Biochemist: Which surface does the binder cover? The target is a protease inhibitor I9 family protein from Bacillaceae, possibly just one domain of it, and the binder is a nanobody.

Target: MPTIYVDPLITMNTNEEITLIIHFRTLPAHAAVAIAKSSGYSLSQEKAEQEVEASHLRFRRDVQRFLSEVGIPFKINHIYKTVFNGVSLSIQGNKIPVLLQSPEIAAIYANKEFKINPPYLQY

Starting nanobody: QVQLVESGGGSVQAGGSLRLSCVASGDTSSIKAMGWFRQAPGKEREGVAALLTETDVTYYADSVKGRFTVSLDNAKNTVYLQMNSLKPEDTALYYCAASRRRSSYGLREKDADYWGQGTQVTVSA

Backbone model:
């Protein structure tokens, strides 16, 4: 199973609601196009955008399966598709391990003094 | 844990066609990308075409786009490379490769976990 980066500032041993910034493994379209080109391939912006949309659909199915169907409350606050690909999501801290079963998740960060801090360095 | 076996290589005149096959066996459910690389004598190995197994999105090198088609038969765990309008510069040893990593940018050589032994394609004038 691929490793998920978990921001050490995240506290999971709590019933309190934690807001996470979740980065998906699927890259935003412009980054995918750039990396494909540097790897010797031709990838259109349109096809890359389709992969971004597909990643959000898969993530929605994951949270429905892992969270909604077992009665775990959550809220997707924002959807990000340009600087990074992912969501802002609120969930009880002690339910985060259940969320991390989604294979779409590459990294989670605490929503503290948030600026976009993309994980491009992880490539 | 995964074996890749290529077939379909051979000799053909310029303008001709060949179809390469690569059969995957073993833990094939772990494969997230498959594709083809080639290496001509005295040149670096280069990506030719790749596809993502979950979405069937395809990637092509500019030098083959419009002439080559990569496709997947999930029932047979087989990826194909249909090569049309072949040119002498397509002469190379063609390798199948596979990766366990999800990608939205194709298959990079450094990310390939499994490789076939290669099949020779020779295109004569």
């Amino acid at each position: 199973m691929p490793t998920i980066y978990v921001d050490p500032l995240i506290t999971m041993n709590t019933n309190e609601e934690i807001t996470l910034i979740i980065h998906f493994r699927t890259l935003p379209a412009h980054a995918a196009v750039a990396i494909a080109k540097s790897s010797g391939y031709s990838l259109s912006q349109e096809k890359a955008e389709q992969e971004v949309e597909a990643s959000h659909l898969r993530f929605r199915r994951d949270v429905q399966r892992f969270l909604s169907e077992v009665g775990i409350p959550f809220k997707i606050n924002h959807i990000y598709k340009t600087v990074f690909n992912g969501v802002s999501l609120s969930i009880q801290g002690n339910k985060i391990p259940v969320l991390l079963q989604s294979p779409e998740i590459a990294a989670i960060y605490a929503n503290k003094e948030f600026k976009i801090n993309p994980p491009y360095l992880q490539y | 844990q995964v074996q890749l076996v290529e077939s379909g290589g051979g000799s053909v005149q310029a303008g001709g066609s060949l179809r390469l096959s690569c059969v995957a066996s073993g833990d094939t459910s772990s494969i997230k990308a498959m594709g083809w690389f080639r290496q001509a004598p005295g040149k670096e190995r280069e990506g030719v075409a790749a596809l993502l197994t979950e979405t069937d999105v395809t990637y092509y090198a500019d030098s083959v786009k419009g002439r080559f088609t990569v496709s997947l038969d999930n029932a047979k765990n087989t990826v194909y490379l249909q090569m049309n309008s072949l040119k002498p510069e397509d002469t190379a040893l063609y390798y199948c490769a596979a990766s366990r990593r999800r990608s939205s940018y194709g298959l990079r050589e450094k990310d390939a976990d499994y490789w076939g032994q290669g099949t020779q394609v020779t295109v004569s004038a």

Structural biologist: A patch of helices and their adjoining loops, running roughly from target R25 to R58. Every structure and binding outcome here comes from computation, not experiment. Numbering is sequential along each chain, with no antibody scheme. Edits are always in the nanobody, and we compare each mutant with the template, the best design so far.

Biochemist: What does T55S+Y59H+S104A do, across CDR2 and CDR3?

Structural biologist: The start has no reliable pose, so the old contacts are unknown. The modelled interaction gets weaker. This mutant has no reliable pose either, leaving no structural explanation.

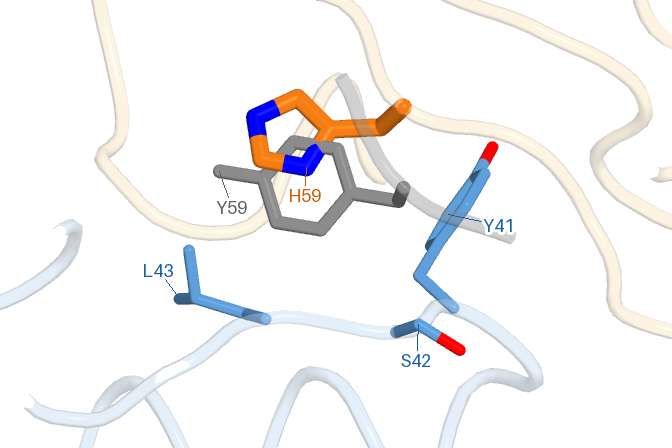
Y59H near target Y41, S42 and L43, with the old side chain gray, the new one orange and target residues blue. Throughout, dashed lines are the polar contacts of just the one model drawn; the text goes by what most predictions agree on, which may be fewer bonds.

Biochemist: And K32Y, in CDR1?

Structural biologist: K32 likewise has no contacts we can trust. The modelled interaction gets stronger, and this becomes the template. Y32 rests against target P103, perhaps because an aromatic ring suits proline's flat, nonpolar surface.

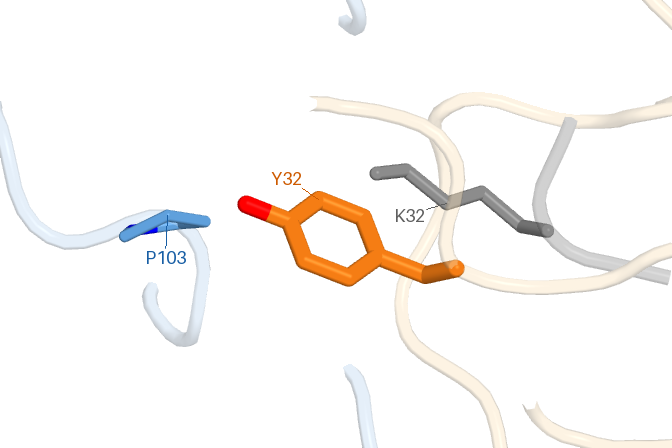
K32Y beside target P103.

Biochemist: What about R102Y+S104N+D111N in CDR3?

Structural biologist: R102 forms salt bridges with target D62 and E104 and leans on P103, but sits near the positive R58 and R61. Binder S104 hydrogen-bonds to the backbone of target L27 and touches E51. D111 has no steady partner.

Together the edits strengthen the modelled interaction, and all carry forward. Y102 lies against target R25 and T26. N104 keeps the backbone bond and packs against T26 and L27, while N111 stays free. CDR2 contacts rearrange too. Relief of charge repulsion may help, but no edit can be credited alone.

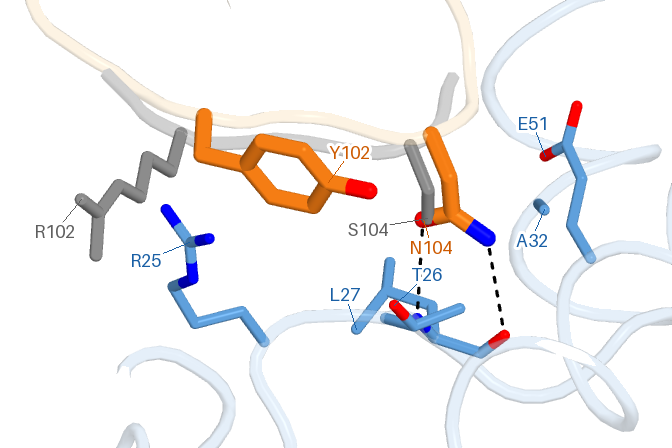
R102Y and S104N near target R25, T26, L27 and E51, with the old binder laid onto the new pose.

Biochemist: How does Y102P+L107I fare?

Structural biologist: Y102 covers target R25 and T26, and L107 makes a backbone hydrogen bond to target Y41. The modelled interaction weakens. I107 keeps that bond, but P102 moves to target P103 and E104, and binder E54 loses its salt bridge to R25. Proline may reshape the loop, though either edit could contribute.

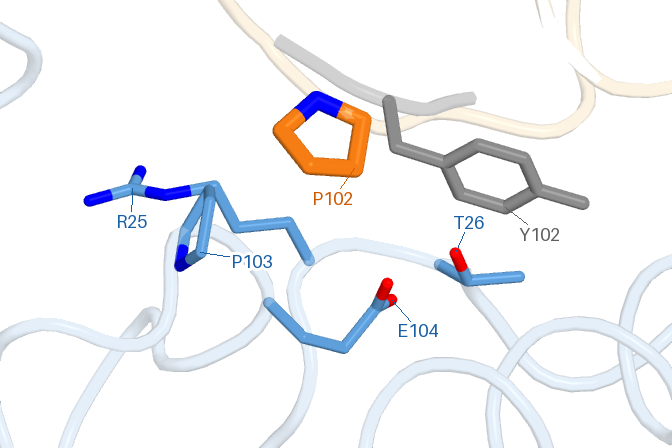
Y102P with target R25, T26, P103 and E104, the old binder laid onto the new pose.

Biochemist: What happens with R108Q in CDR3?

Structural biologist: R108 lies along target I35 and hydrogen-bonds to S39. The modelled interaction gets much weaker. Q108 still reaches S39 but leaves I35, and binder E54 and D62 lose their bonds to target R25 and S42. In this template, the shorter side chain may unsettle the wider pose.

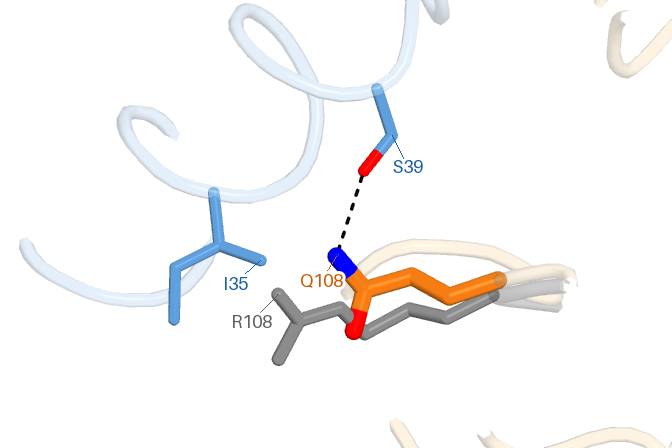
R108Q by target I35 and S39, with the old binder laid onto the new pose.

Biochemist: And Y105M, in the same loop?

Structural biologist: Y105 sits on a hydrophobic patch formed by target L27, A32, I35 and A36. With methionine the modelled interaction is far weaker, and no reliable pose remains. A flexible chain may fit there less well than a rigid ring.

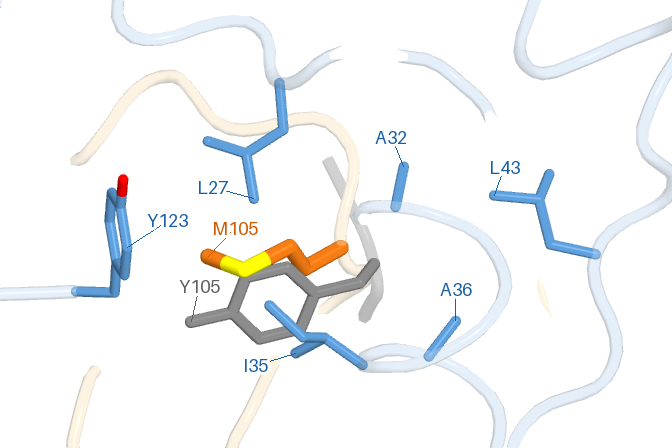
Y105M near target L27, A32, I35 and A36.

Biochemist: What of N104F+R108H?

Structural biologist: N104 holds target T26 and L27, and R108 meets I35 and S39. The modelled interaction weakens sharply, leaving the pose uncertain. Phenylalanine cannot make a side-chain hydrogen bond and histidine lacks arginine's reach, but their effects cannot be separated.

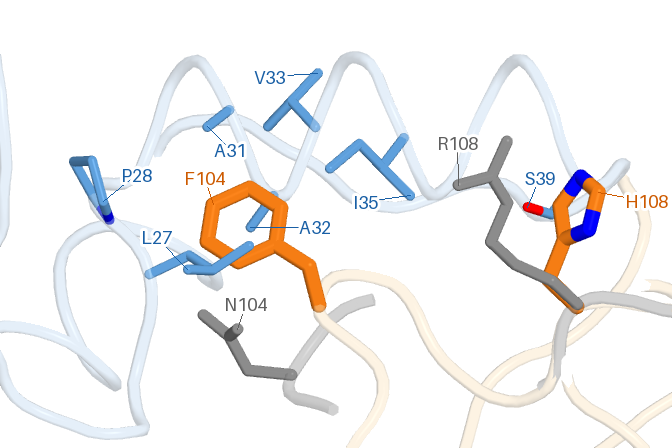
N104F and R108H near target L27, I35 and S39, with the mutant laid onto the earlier design's pose.

Biochemist: Suppose the edit is Y105V?

Structural biologist: Again it replaces the ring on the hydrophobic patch. The modelled interaction gets weaker. V105 still touches target A32, I35 and A36 but misses L27, which may account for the loss in this template.

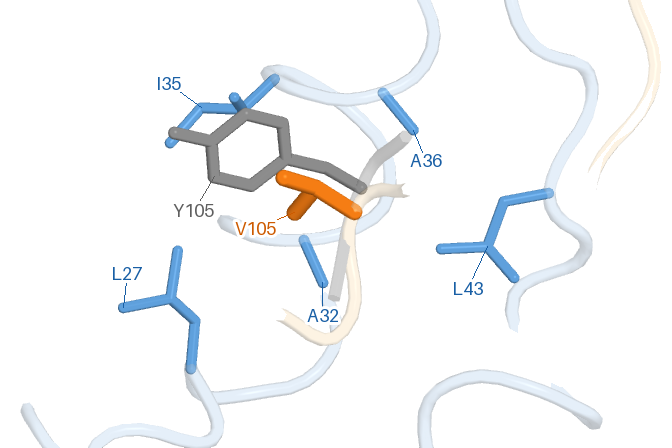
Y105V with target L27, A32, I35 and A36.

Biochemist: What does A33L do in CDR1?

Structural biologist: A33 has no steady contact with the target. The modelled interaction becomes much stronger, giving a new template. L33 has no steady contact either, but binder Y102 gains a hydrogen bond to target E51, while R108 leaves I35. Leucine may support the binding loops from behind, though the contacts don't establish that.

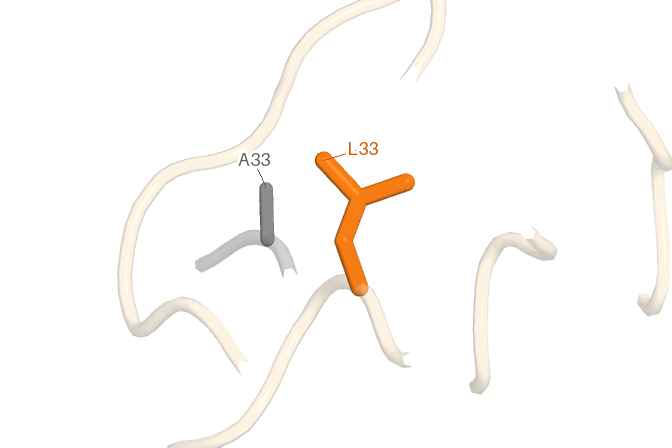
A33L, with no target residue close enough to be drawn.

Biochemist: How about Y102D+Y105G+L107M?

Structural biologist: Y102 packs against target R25 and T26 and hydrogen-bonds to T26 and E51. Y105 covers the hydrophobic patch and target Y123, and L107 makes its backbone bond to Y41. A far weaker modelled interaction results, with no dependable pose. Stripping out both rings probably costs packing, and aspartate could repel E51.

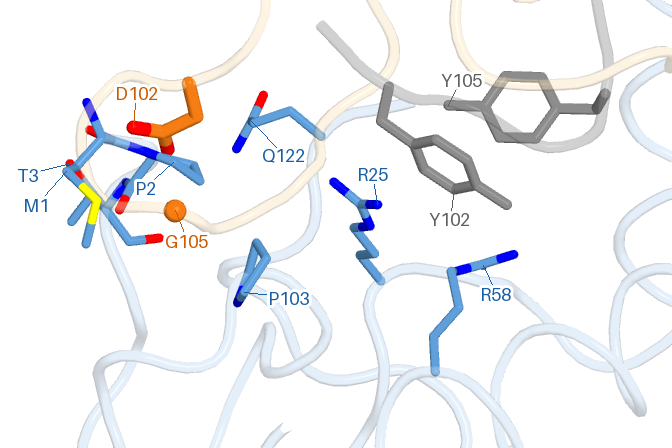
Y105G and Y102D with target residues including R25, R58 and P103, the mutant laid onto the earlier design's pose.

Biochemist: And Y105F?

Structural biologist: Y105 has the contacts just described. The modelled interaction strengthens, so the template takes F105. It keeps target L27, A32, I35 and A36 but leaves Y123. Elsewhere, binder Y32 settles against target R25, and binder L52 and T55 engage E51. The hydroxyl appears dispensable on this nonpolar surface.

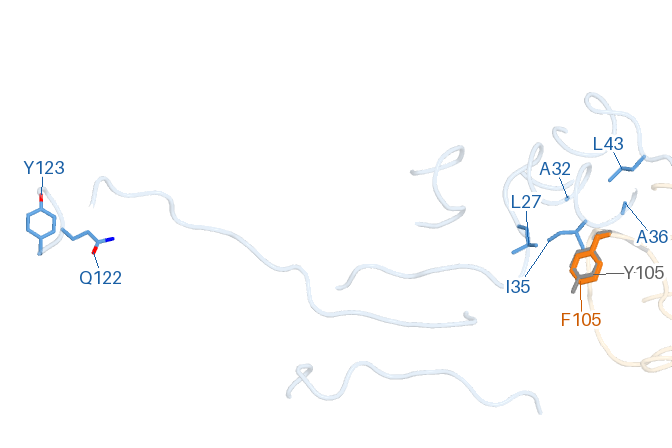
Y105F near target L27, A32, I35, A36 and Y123.

Biochemist: What about R101T in CDR3?

Structural biologist: R101 has no steady target partner. The modelled interaction gets weaker. T101 has no partner either, so the contacts offer no explanation.

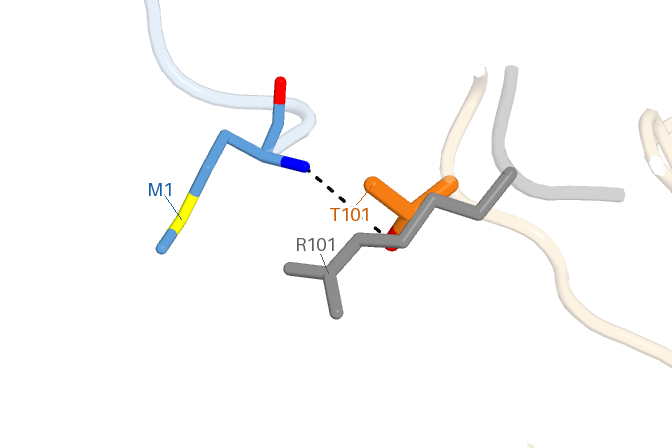
R101T with target M1.

Biochemist: And combined, as R101T+F105Y+R108Q?

Structural biologist: R101 is free, F105 covers the hydrophobic patch, and R108 hydrogen-bonds to target S39. The modelled interaction is about unchanged, and the template stays. Y105 and Q108 preserve those contacts, and T101 is free. Each of these residues was less favorable in an earlier comparison, so their effects seem to depend on context.

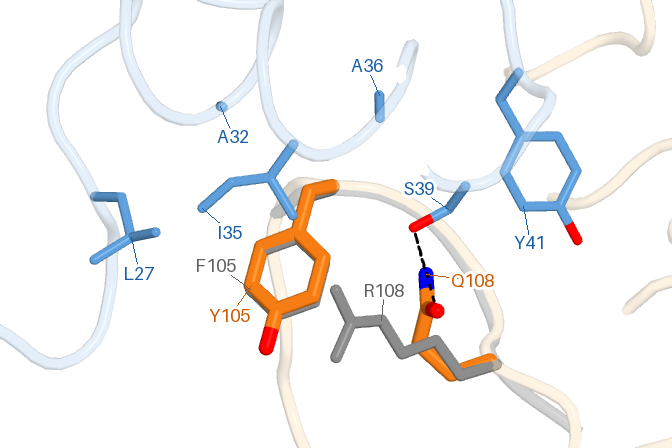
F105Y and R108Q near target L27, A32, I35, A36 and S39.

Biochemist: What does A50V+Y102I give?

Structural biologist: A50, in CDR2, only grazes target Y41, while Y102 engages R25, T26 and E51. The modelled interaction is much weaker, and the pose becomes unreliable. Isoleucine cannot supply tyrosine's side-chain hydrogen bonds, though crowding by valine might also matter.

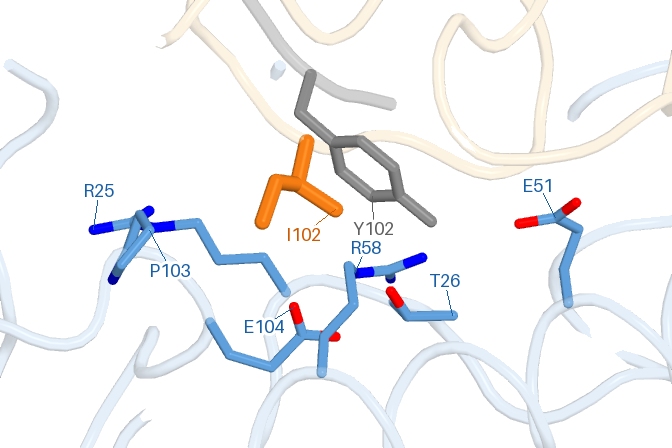
Y102I near target R25, T26 and E51.

Biochemist: And F105V+R108L?

Structural biologist: F105 lies on target L27, A32, I35 and A36, and R108 bonds to S39. The modelled interaction gets stronger, and both edits are kept. V105 touches A32, I35 and A36, while L108 just brushes S39. Fewer contacts don't explain the gain. Valine alone weakened an earlier template, so its success may depend on L108 or L33.

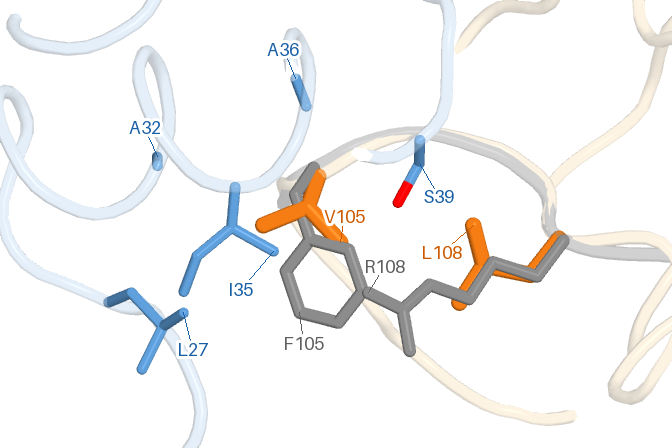
F105V and R108L near target L27, A32, I35, A36 and S39.

Biochemist: Which design comes out best overall?

Structural biologist: That one, K32Y+A33L+R102Y+S104N+Y105V+R108L+D111N relative to the start. Its modelled interaction is far stronger, and its predicted pose is confident.

Final nanobody: QVQLVESGGGSVQAGGSLRLSCVASGDTSSIYLMGWFRQAPGKEREGVAALLTETDVTYYADSVKGRFTVSLDNAKNTVYLQMNSLKPEDTALYYCAASRRYSNVGLLEKNADYWGQGTQVTVSA

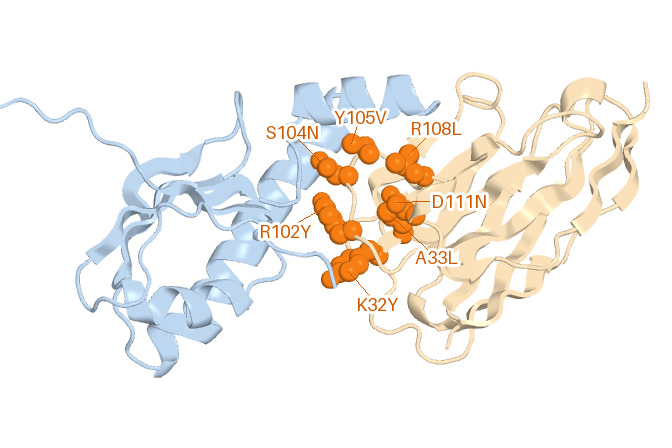
The final complex, with the target pale blue, the binder pale orange and side chains that differ from the start as orange spheres.

Biochemist: So what does this target want from a binder?

Structural biologist: The predictions favor tyrosines at binder 32 and 102, both against target R25, with Y102 also hydrogen-bonding to T26 and E51. Position 104 suits a small polar residue that bonds to the backbone of target L27. Position 105 needs nonpolar packing on target A32, I35 and A36, from phenylalanine or, in the final context, valine. Leucine is favored at binder 33, away from the contact surface, and at 108 alongside V105.

Around that core, binder L52 and T55 meet target E51, binder Y59 and L107 engage Y41, and framework Y60 and K65 hydrogen-bond to S42.

The predictions argue against methionine at 105 and against R101T alone. Mutants that replace Y102, or put phenylalanine at 104 or glycine at 105, also fare worse, though always with other edits present. At 105 and 108 especially, judge each edit together with its neighbors.